# Side-chain replacements in a minibinder against a DUF551 domain-containing protein

The target is a DUF551 domain-containing protein from Enterobacteriaceae.

Target sequence: MSETSTSSPGTPAGWISCSDAVPAEYCDVILLDDLGNVFPGSWDKVFCPTRGGNKMAFVDKDGVEVESSTHWMPLPEPPQEVNQ

Starting minibinder: SKRDERIIARIIREVDRVLTDEIKRALRRELPDLFREWERLKREGGSFKELLRVVNIIRYFAEDNGFPEDVVAAIKAINREIFNAYLRAKAAG

This is the structural model for those sequences.
Amino acid sequence: MSETSTSSPGTPAGWISCSDAVPAEYCDVILLDDLGNVFPGSWDKVFCPTRGGNKMAFVDKDGVEVESSTHWMPLPEPPQEVNQ
Amino acid sequence: SKRDERIIARIIREVDRVLTDEIKRALRRELPDLFREWERLKREGGSFKELLRVVNIIRYFAEDNGFPEDVVAAIKAINREIFNAYLRAKAAG
């Protein structure tokens, strides 16, 4: 996997701009919105009657579409317990 | 909760103020099921999730049908306000 840093001006380190790329379908992610909120979500289908019935969009864990998402990142790998 | 209901009622009034009679006629003509749901929310209230679903679709409609830029911007600002209130309500329990 490449470094999490992005070369775009204004894009925070480790975040991927939604305008540059989207995650795999149904992939769990961490979302950043334009108010600075950070929360878990996914790239999932939502109902959109003006766009052919369904579209892919960022949603939170309750299935609520997040219009204001500006960036996403993959979920980090869970910390490994070293003394198992 | 009663606090959430008051916030939702206030936001519904804000959305209704932005939706001029011309826009409402267009919604009723082009998206009648959505317009019926919006009218129900105005009459009965609802949840943040229900309000977000309806306002998201109204925003798509406004963007796709060439509504005035200030109207589109107002709908987007309200959309963000609803989502932020929804997040705060979830955090509060």
């Amino acid at each position: 996997m490449s470094e999490t840093s992005t070369s775009s001006p204004g894009t925070p380190a480790g975040w991927i701009s939604c305008s540059d790329a989207v995650p795999a379908e149904y992939c769990d992610v961490i979302l950043l919105d334009d108010l600075g909120n950070v929360f878990p979500g996914s790239w999932d289908k939502v109902f959109c009657p003006t766009r052919g019935g369904n579209k892919m969009a960022f949603v939170d864990k309750d299935g609520v579409e997040v219009e204001s998402s500006t960036h996403w990142m993959p979920l980090p790998e869970p910390p490994q317990e070293v003394n198992q | 909760s009663k606090r959430d209901e008051r916030i939702i009622a206030r936001i519904i009034r804000e959305v209704d103020r932005v939706l001029t009679d011309e826009i409402k006629r267009a919604l009723r003509r082009e998206l009648p099921d959505l317009f019926r749901e919006w009218e129900r929310l105005k009459r009965e209230g609802g949840s943040f999730k229900e309000l977000l679903r309806v306002v998201n679709i109204i925003r798509y409609f406004a963007e796709d049908n060439g509504f005035p830029e200030d109207v589109v911007a107002a709908i987007k600002a309200i959309n963000r306000e609803i989502f932020n209130a929804y997040l705060r309500a979830k955090a509060a329990g």

All structures here are computed, and every verdict on binding rests on a prediction of the interface rather than a measurement.

## N79->S + R80->Y + Y86->I

N79->S + R80->Y + Y86->I: a worse binder than the starting design, by prediction. In the binder's helix 5, N79 only grazes target E67, but R80 forms a salt bridge with target D34 and Y86 hydrogen-bonds to target D60. The variant cannot be placed with confidence. Losing partners for these carboxylates is a plausible cause, although no replacement is isolated.

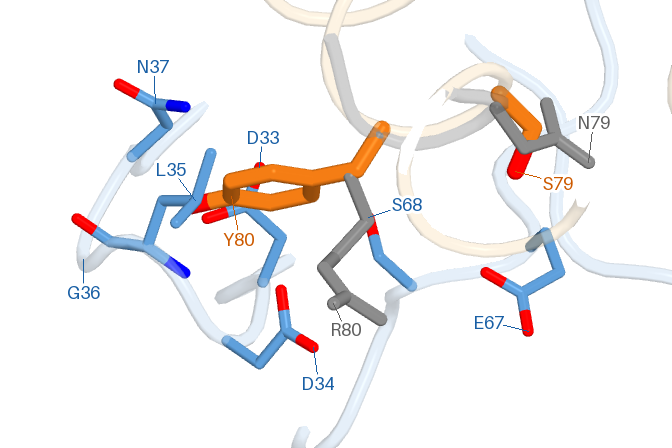
R80->Y and N79->S, overlaid on the earlier pose near target D34, E67 and S68, with old side chains gray, new ones orange and target residues blue. Dashes in these pictures mark polar contacts in a single prediction; the description keeps to bonds found in a majority of the models.

## F83->Y

The result for F83->Y is poorer predicted binding. Binder F83, in helix 5, rests against target F39, V64 and V66, whereas the tyrosine variant has no reliable pose. The added hydroxyl probably suits this nonpolar patch badly, since burying it requires both room and a hydrogen-bond partner.

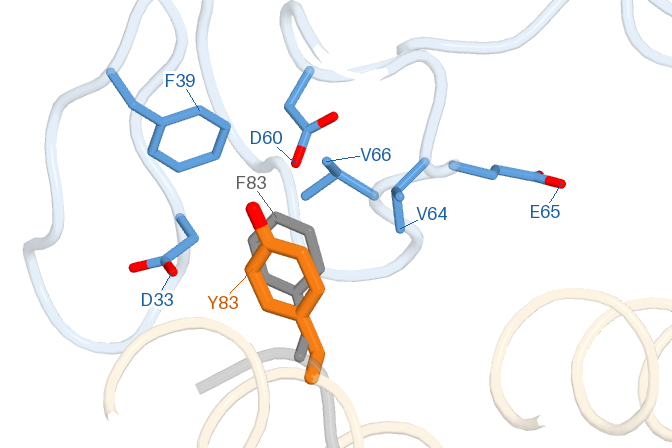
F83->Y beside target F39, V64 and V66.

## I11->L + T20->S

The I11->L + T20->S variant is predicted to bind more strongly than the incumbent, and takes its place. Neither binder position, 11 in helix 1 or 20 in a loop, touches the target consistently before or after, so the contacts do not explain the gain.

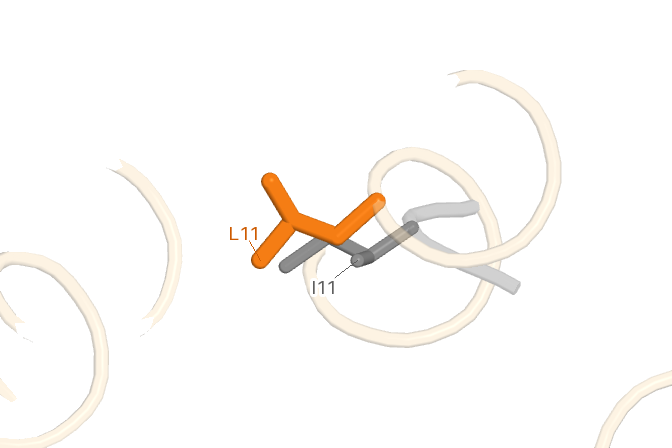
I11->L, with no target residue close enough to draw.

## R59->E + F61->V + E63->W

R59->E + F61->V + E63->W: a far worse binder in the model. In the incumbent's helix 4, R59 pairs with target E65, F61 lies against target T50, and E63 pairs with target R51. The replacements reverse one charge, shrink a nonpolar side chain and exchange an acid for a bulky ring. Any of these could account for the variant's uncertain placement.

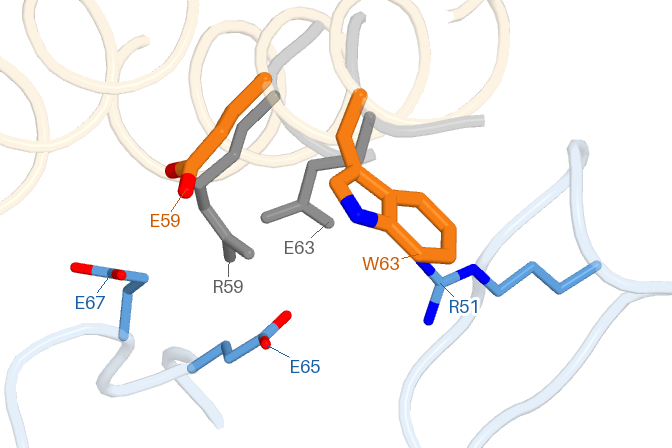
R59->E and E63->W, overlaid on the earlier pose near target R51, E65 and E67.

## Y60->S + L87->N + R88->L

Y60->S + L87->N + R88->L gives much poorer predicted binding. Binder Y60, in helix 4, fits against target C48, R51, K55 and E65, hydrogen-bonding to K55 and E65. In helix 5, binder L87 covers target N37 and F39, while R88 has no lasting contact. No dependable pose emerges, perhaps because serine cannot fill the ring's space and asparagine is a poor partner for target F39.

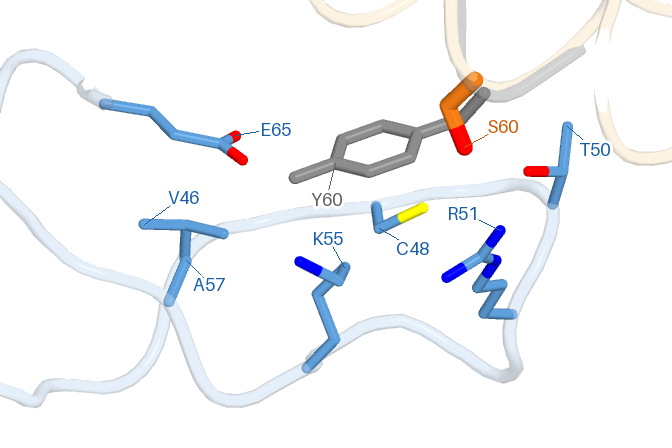
Y60->S, overlaid on the earlier pose among target C48, R51, K55 and E65.

## D64->E

For D64->E, computed binding is far weaker than the incumbent's. Binder D64, in helix 4, hydrogen-bonds to target T50 and forms a salt bridge with target R51. Glutamate keeps the charge and adds only a methylene, yet the pose becomes uncertain. This loop of the target appears to need the carboxylate at aspartate's shorter reach.

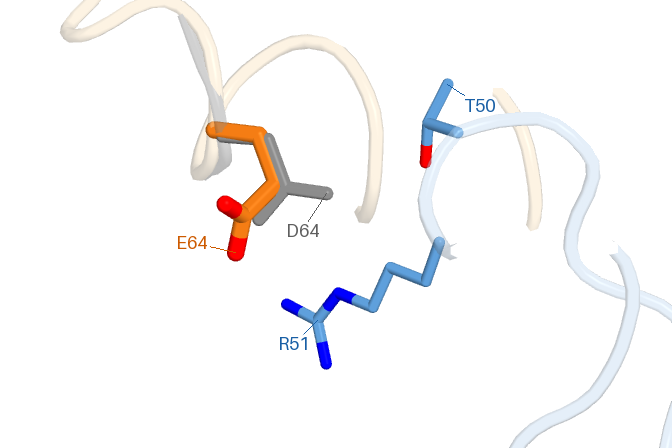
D64->E, overlaid on the earlier pose beside target T50 and R51.

## I57->M + R59->E + Y60->F

I57->M + R59->E + Y60->F: a much worse predicted binder. All three lie in the binder's helix 4, where I57 meets target P49. Phenylalanine lacks the hydroxyl with which Y60 can hydrogen-bond to target K55 and E65, and glutamate at 59 would face the like charges of target E65 and E67. The variant has no trustworthy pose, and the blame cannot be apportioned.

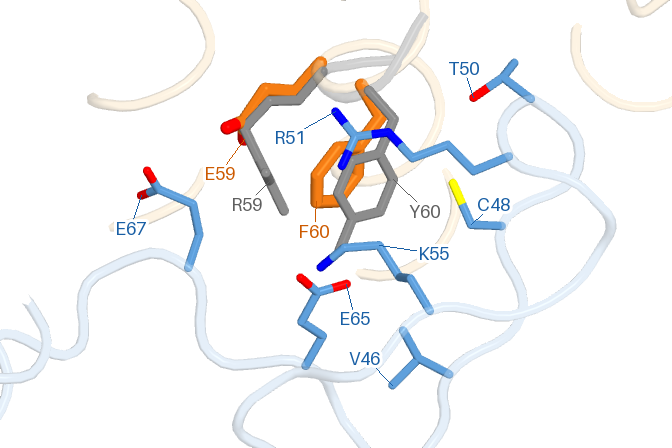
Y60->F and R59->E, overlaid on the earlier pose near target K55, E65 and E67.

## N56->Q + F83->Y + Y86->L

The outcome of N56->Q + F83->Y + Y86->L is a large drop in predicted binding. Binder N56, in helix 4, leans on target E65, and binder Y86 hydrogen-bonds to target D60 and D62, which a leucine side chain cannot do. The model finds no settled placement. F83->Y is unfavorable alone, and the other replacements may compound it.

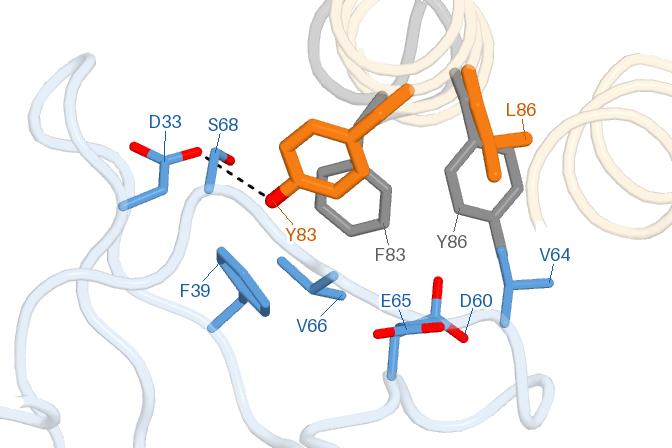
F83->Y and Y86->L near target F39, D60, V64 and V66.

## Y86->K

The Y86->K variant is expected to bind more strongly than the incumbent and is carried forward. Tyrosine's hydrogen bonds to target D60 and D62 become salt bridges from lysine, while its contact with target V64 is lost. A flexible cation seems better matched to this acidic loop. Elsewhere, binder N56 gains a hydrogen bond to the backbone of target E65, binder F83 shifts from target V64 to D60, and binder K90 gives up its bridge to D60.

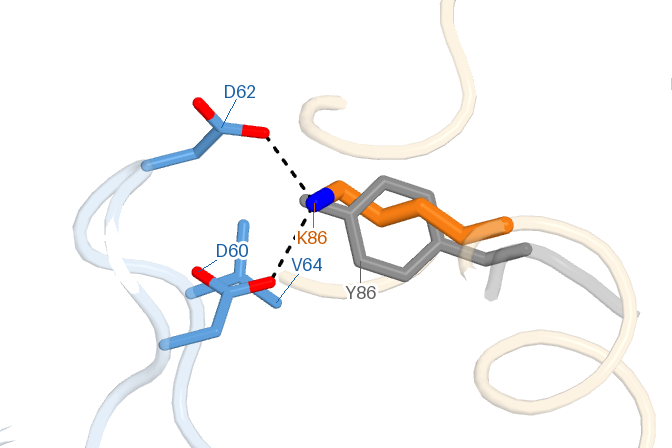
Y86->K beside target D60, D62 and V64.

## K24->R + D70->S

K24->R + D70->S: essentially no change in predicted binding. These binder positions, in helices 2 and 5, make no persistent target contact in either form, consistent with the neutral result. The incumbent stays.

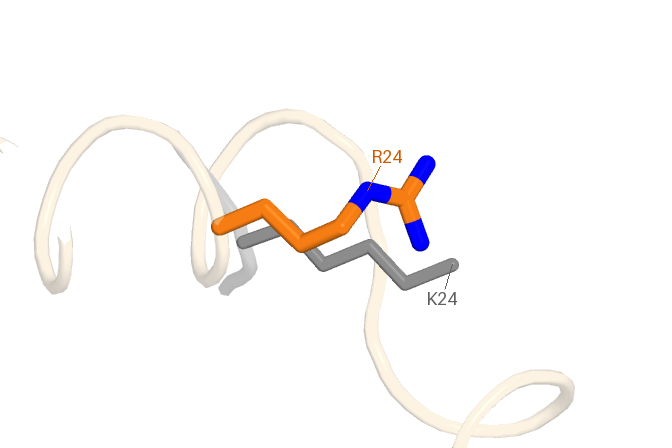
K24->R, with no target residue within drawing range.

## A85->E

A85->E leaves computed binding about the same and is not retained. Although binder position 85 adjoins K86 in helix 5, neither alanine nor glutamate engages the target, which probably explains why the extra charge is tolerated.

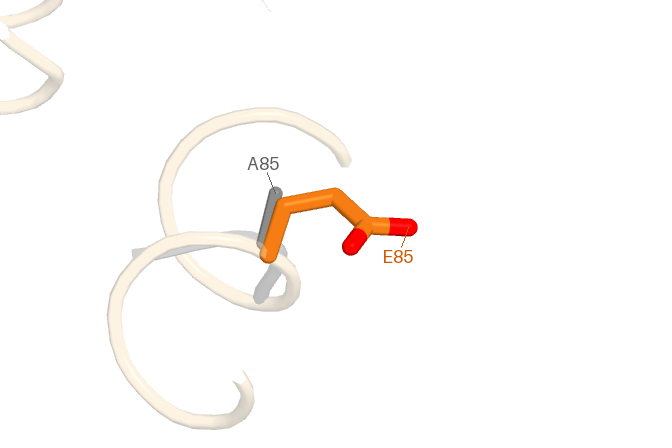
A85->E, with no target residue near enough to show.

## R3->S + R59->A + N79->H

With R3->S + R59->A + N79->H, predicted binding is far weaker than the incumbent's. Binder R3, in helix 1, has no regular target contact, and binder N79 only brushes target E67. Alanine at binder position 59 removes the salt bridge to target E65, making it the likeliest, though unproven, reason that the pose is no longer well defined.

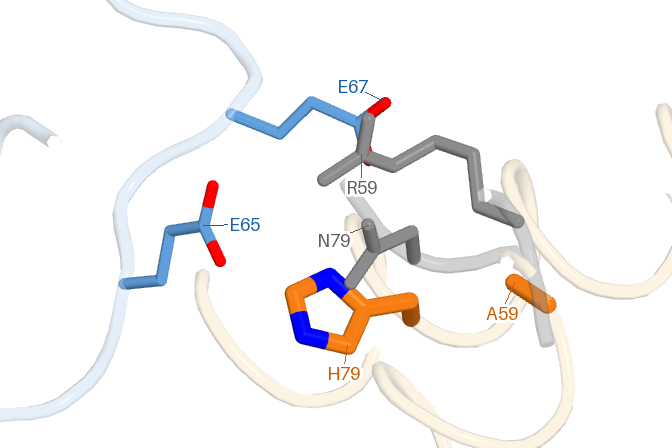
R59->A and N79->H near target E65 and E67.

## K49->N

K49->N: a better binder by prediction, and the new incumbent. In the binder's helix 4, lysine hydrogen-bonds to the backbone of target D62 and touches target V64. Asparagine keeps the V64 contact, and both hydrogen-bonds to D62 and rests against it. Binder R53 now reaches the D62 backbone and V64, while binder K86 loses some packing with D62. The shorter amide may leave room for the arginine to join the interface.

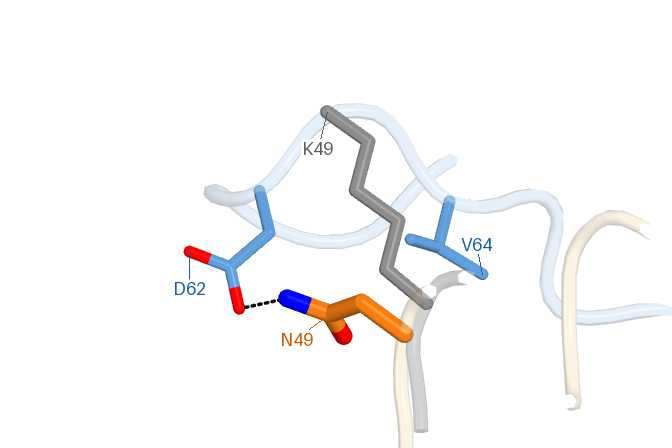
K49->N beside target D62 and V64.

## L52->E

For L52->E, the verdict is much poorer predicted binding. Binder L52, in helix 4, makes a hydrophobic contact with target V64, and the glutamate variant cannot be positioned reliably. A carboxylate here would probably be partly buried against valine, within an already acidic loop of the target.

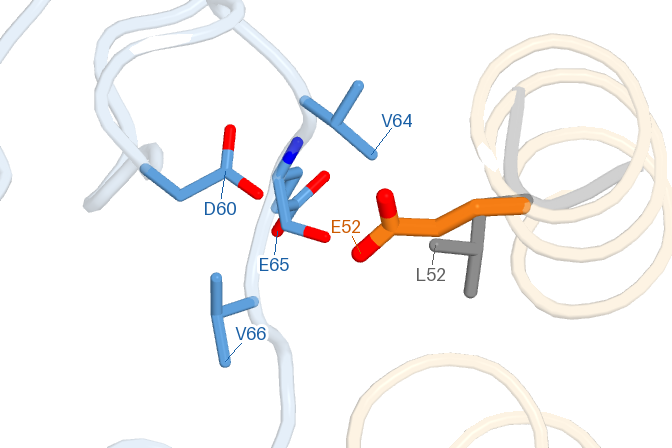
L52->E, overlaid on the earlier pose near target D60, V64 and E65.

## R59->K

The R59->K variant is modelled as binding more weakly than the incumbent. Arginine bridges to target E65 while lying against target E67; lysine bridges to E67 and abandons E65. Binder K76 also loses its contact with E67, and binder E63 comes close to that like charge. Positive charge alone thus seems insufficient, and arginine's longer reach and broad guanidinium group may be what secures E65.

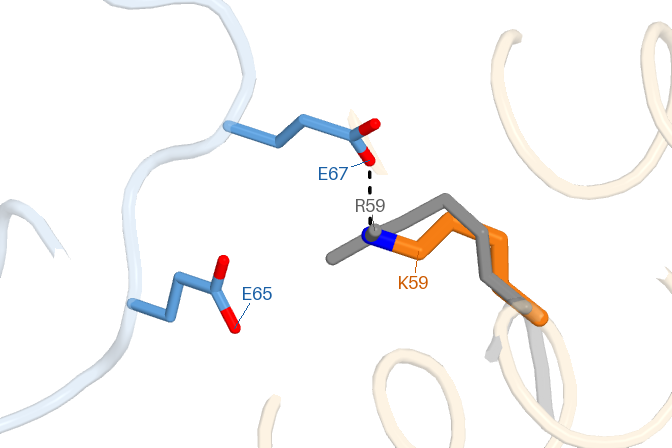
R59->K beside target E65 and E67.

## N56->S + F83->M + K86->H

N56->S + F83->M + K86->H: a far worse binder in the prediction. Serine may fall short of binder N56's hydrogen bond to the backbone of target E65. Methionine removes the ring lying against target F39 and V66, and histidine, mostly neutral, is a weak substitute for lysine beside target D60 and D62. With no credible pose, these effects cannot be separated.

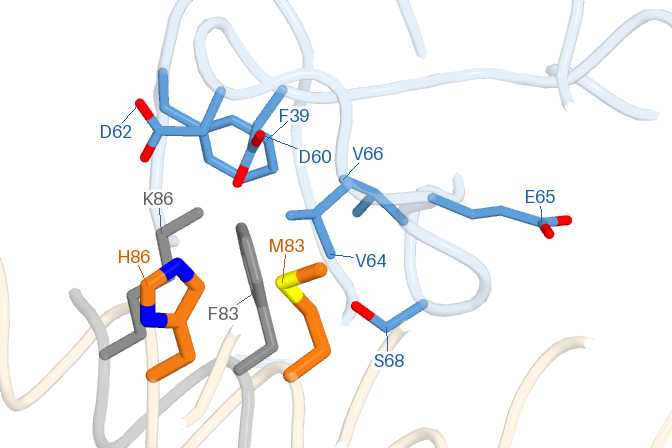
F83->M and K86->H near target F39, D60, D62 and V66.

## L34->Y + F61->I + N84->Q

L34->Y + F61->I + N84->Q yields improved predicted binding, and all three replacements are kept. In the binder's helix 3, Y34 just reaches target F47 and P49, where leucine had no stable contact. Binder I61 preserves the contact with target T50. Binder Q84, in helix 5, stays against target L35 but loses asparagine's hydrogen bond to target N37. Binder K76 also gains a salt bridge with target E67. These modest changes do not single out a cause.

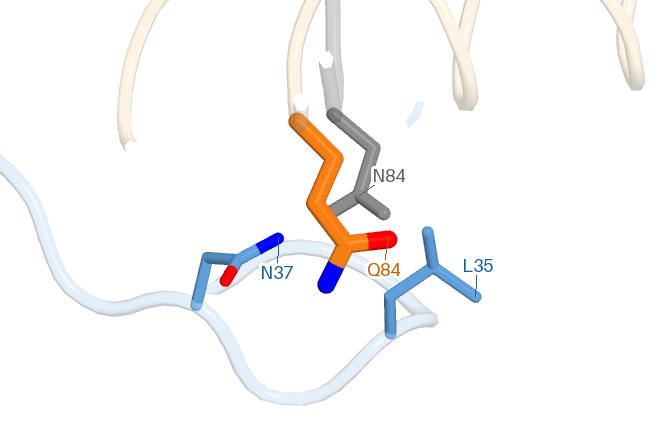
N84->Q beside target L35 and N37.

## Y60->T + R80->H + F83->Y

For Y60->T + R80->H + F83->Y, expected binding falls far below the incumbent's. Threonine is too small to reproduce binder Y60's span from target C48 to E65, histidine is unlikely to sustain binder R80's salt bridge with target D34, and F83->Y is already unfavorable alone. The variant's pose is unresolved, and all three may contribute.

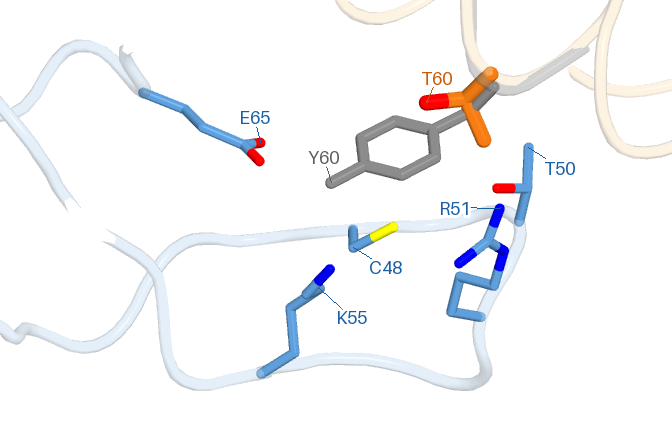
Y60->T, overlaid on the earlier pose among target C48, T50, R51, K55 and E65.

## N49->K + K76->D + K90->V

N49->K + K76->D + K90->V: a much worse predicted binder. The first replacement undoes an earlier gain. In the binder's helix 5, aspartate puts a like charge where K76 pairs with target E67, and valine removes K90's salt bridge with target D62. Poorer charge complementarity may explain why no convincing pose is found.

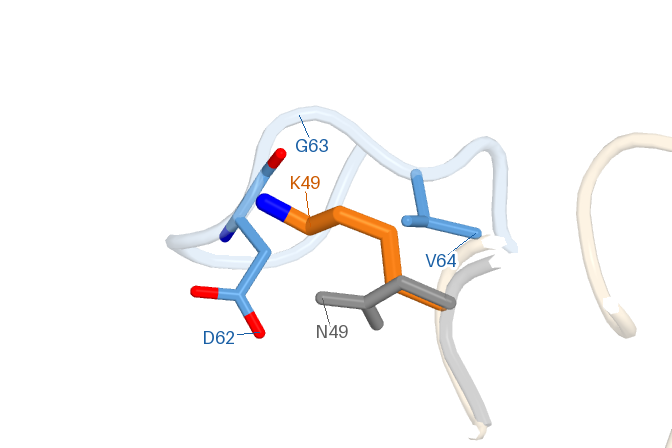
N49->K, overlaid on the earlier pose near target D62, G63 and V64.

## The final design

The best design carries I11->L + T20->S + L34->Y + K49->N + F61->I + N84->Q + Y86->K. Its interface is modelled with confidence, and it is predicted to bind far better than the starting design.

Final sequence: SKRDERIIARLIREVDRVLSDEIKRALRRELPDYFREWERLKREGGSFNELLRVVNIIRYIAEDNGFPEDVVAAIKAINREIFQAKLRAKAAG

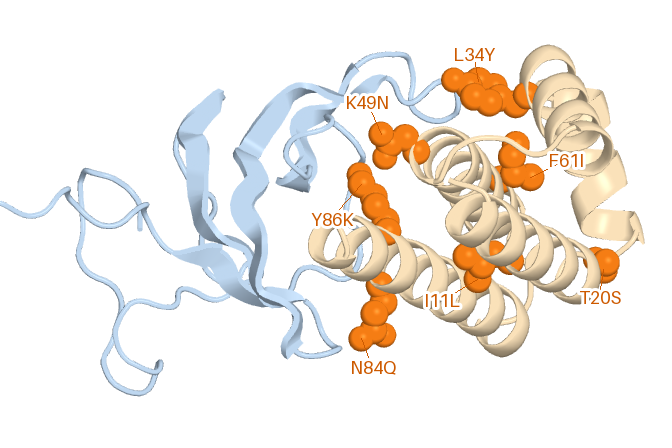
The whole final complex, with the target pale blue, the binder pale orange and side chains that differ from the start as orange spheres.

## What the target wants from a binder

The predictions favor an interface carried by binder helices 4 and 5, with cations facing the target's acidic residues. Lysine at binder position 86 suits target D60 and D62, and arginine outperforms lysine at 59, opposite target E65 and E67. The favored design also pairs binder K76, R80 and K90 with target E67, D34 and D62, respectively, though these are never tested singly. At binder position 49, asparagine is preferred to lysine, apparently letting binder R53 reach the same loop.

Target R51 calls for the opposite charge, supplied by binder E63 and D64, with aspartate strongly preferred to glutamate at 64. The nonpolar patch of target F39, V64 and V66 is best served by binder L52, F83 and L87, while binder I57 and I61 cover target P49 and T50. Binder Y60 combines a large ring with hydrogen bonding to target K55 and E65; every variant lacking it fares much worse in the predictions, though each also carries other replacements.

The predictions argue against adding charge at binder position 52 or a hydroxyl at 83, and against stripping or reversing the charges that face the target's carboxylates. Even conservative replacements can be costly at this interface, whereas binder positions 24, 70 and 85, outside it, tolerate the changes tried.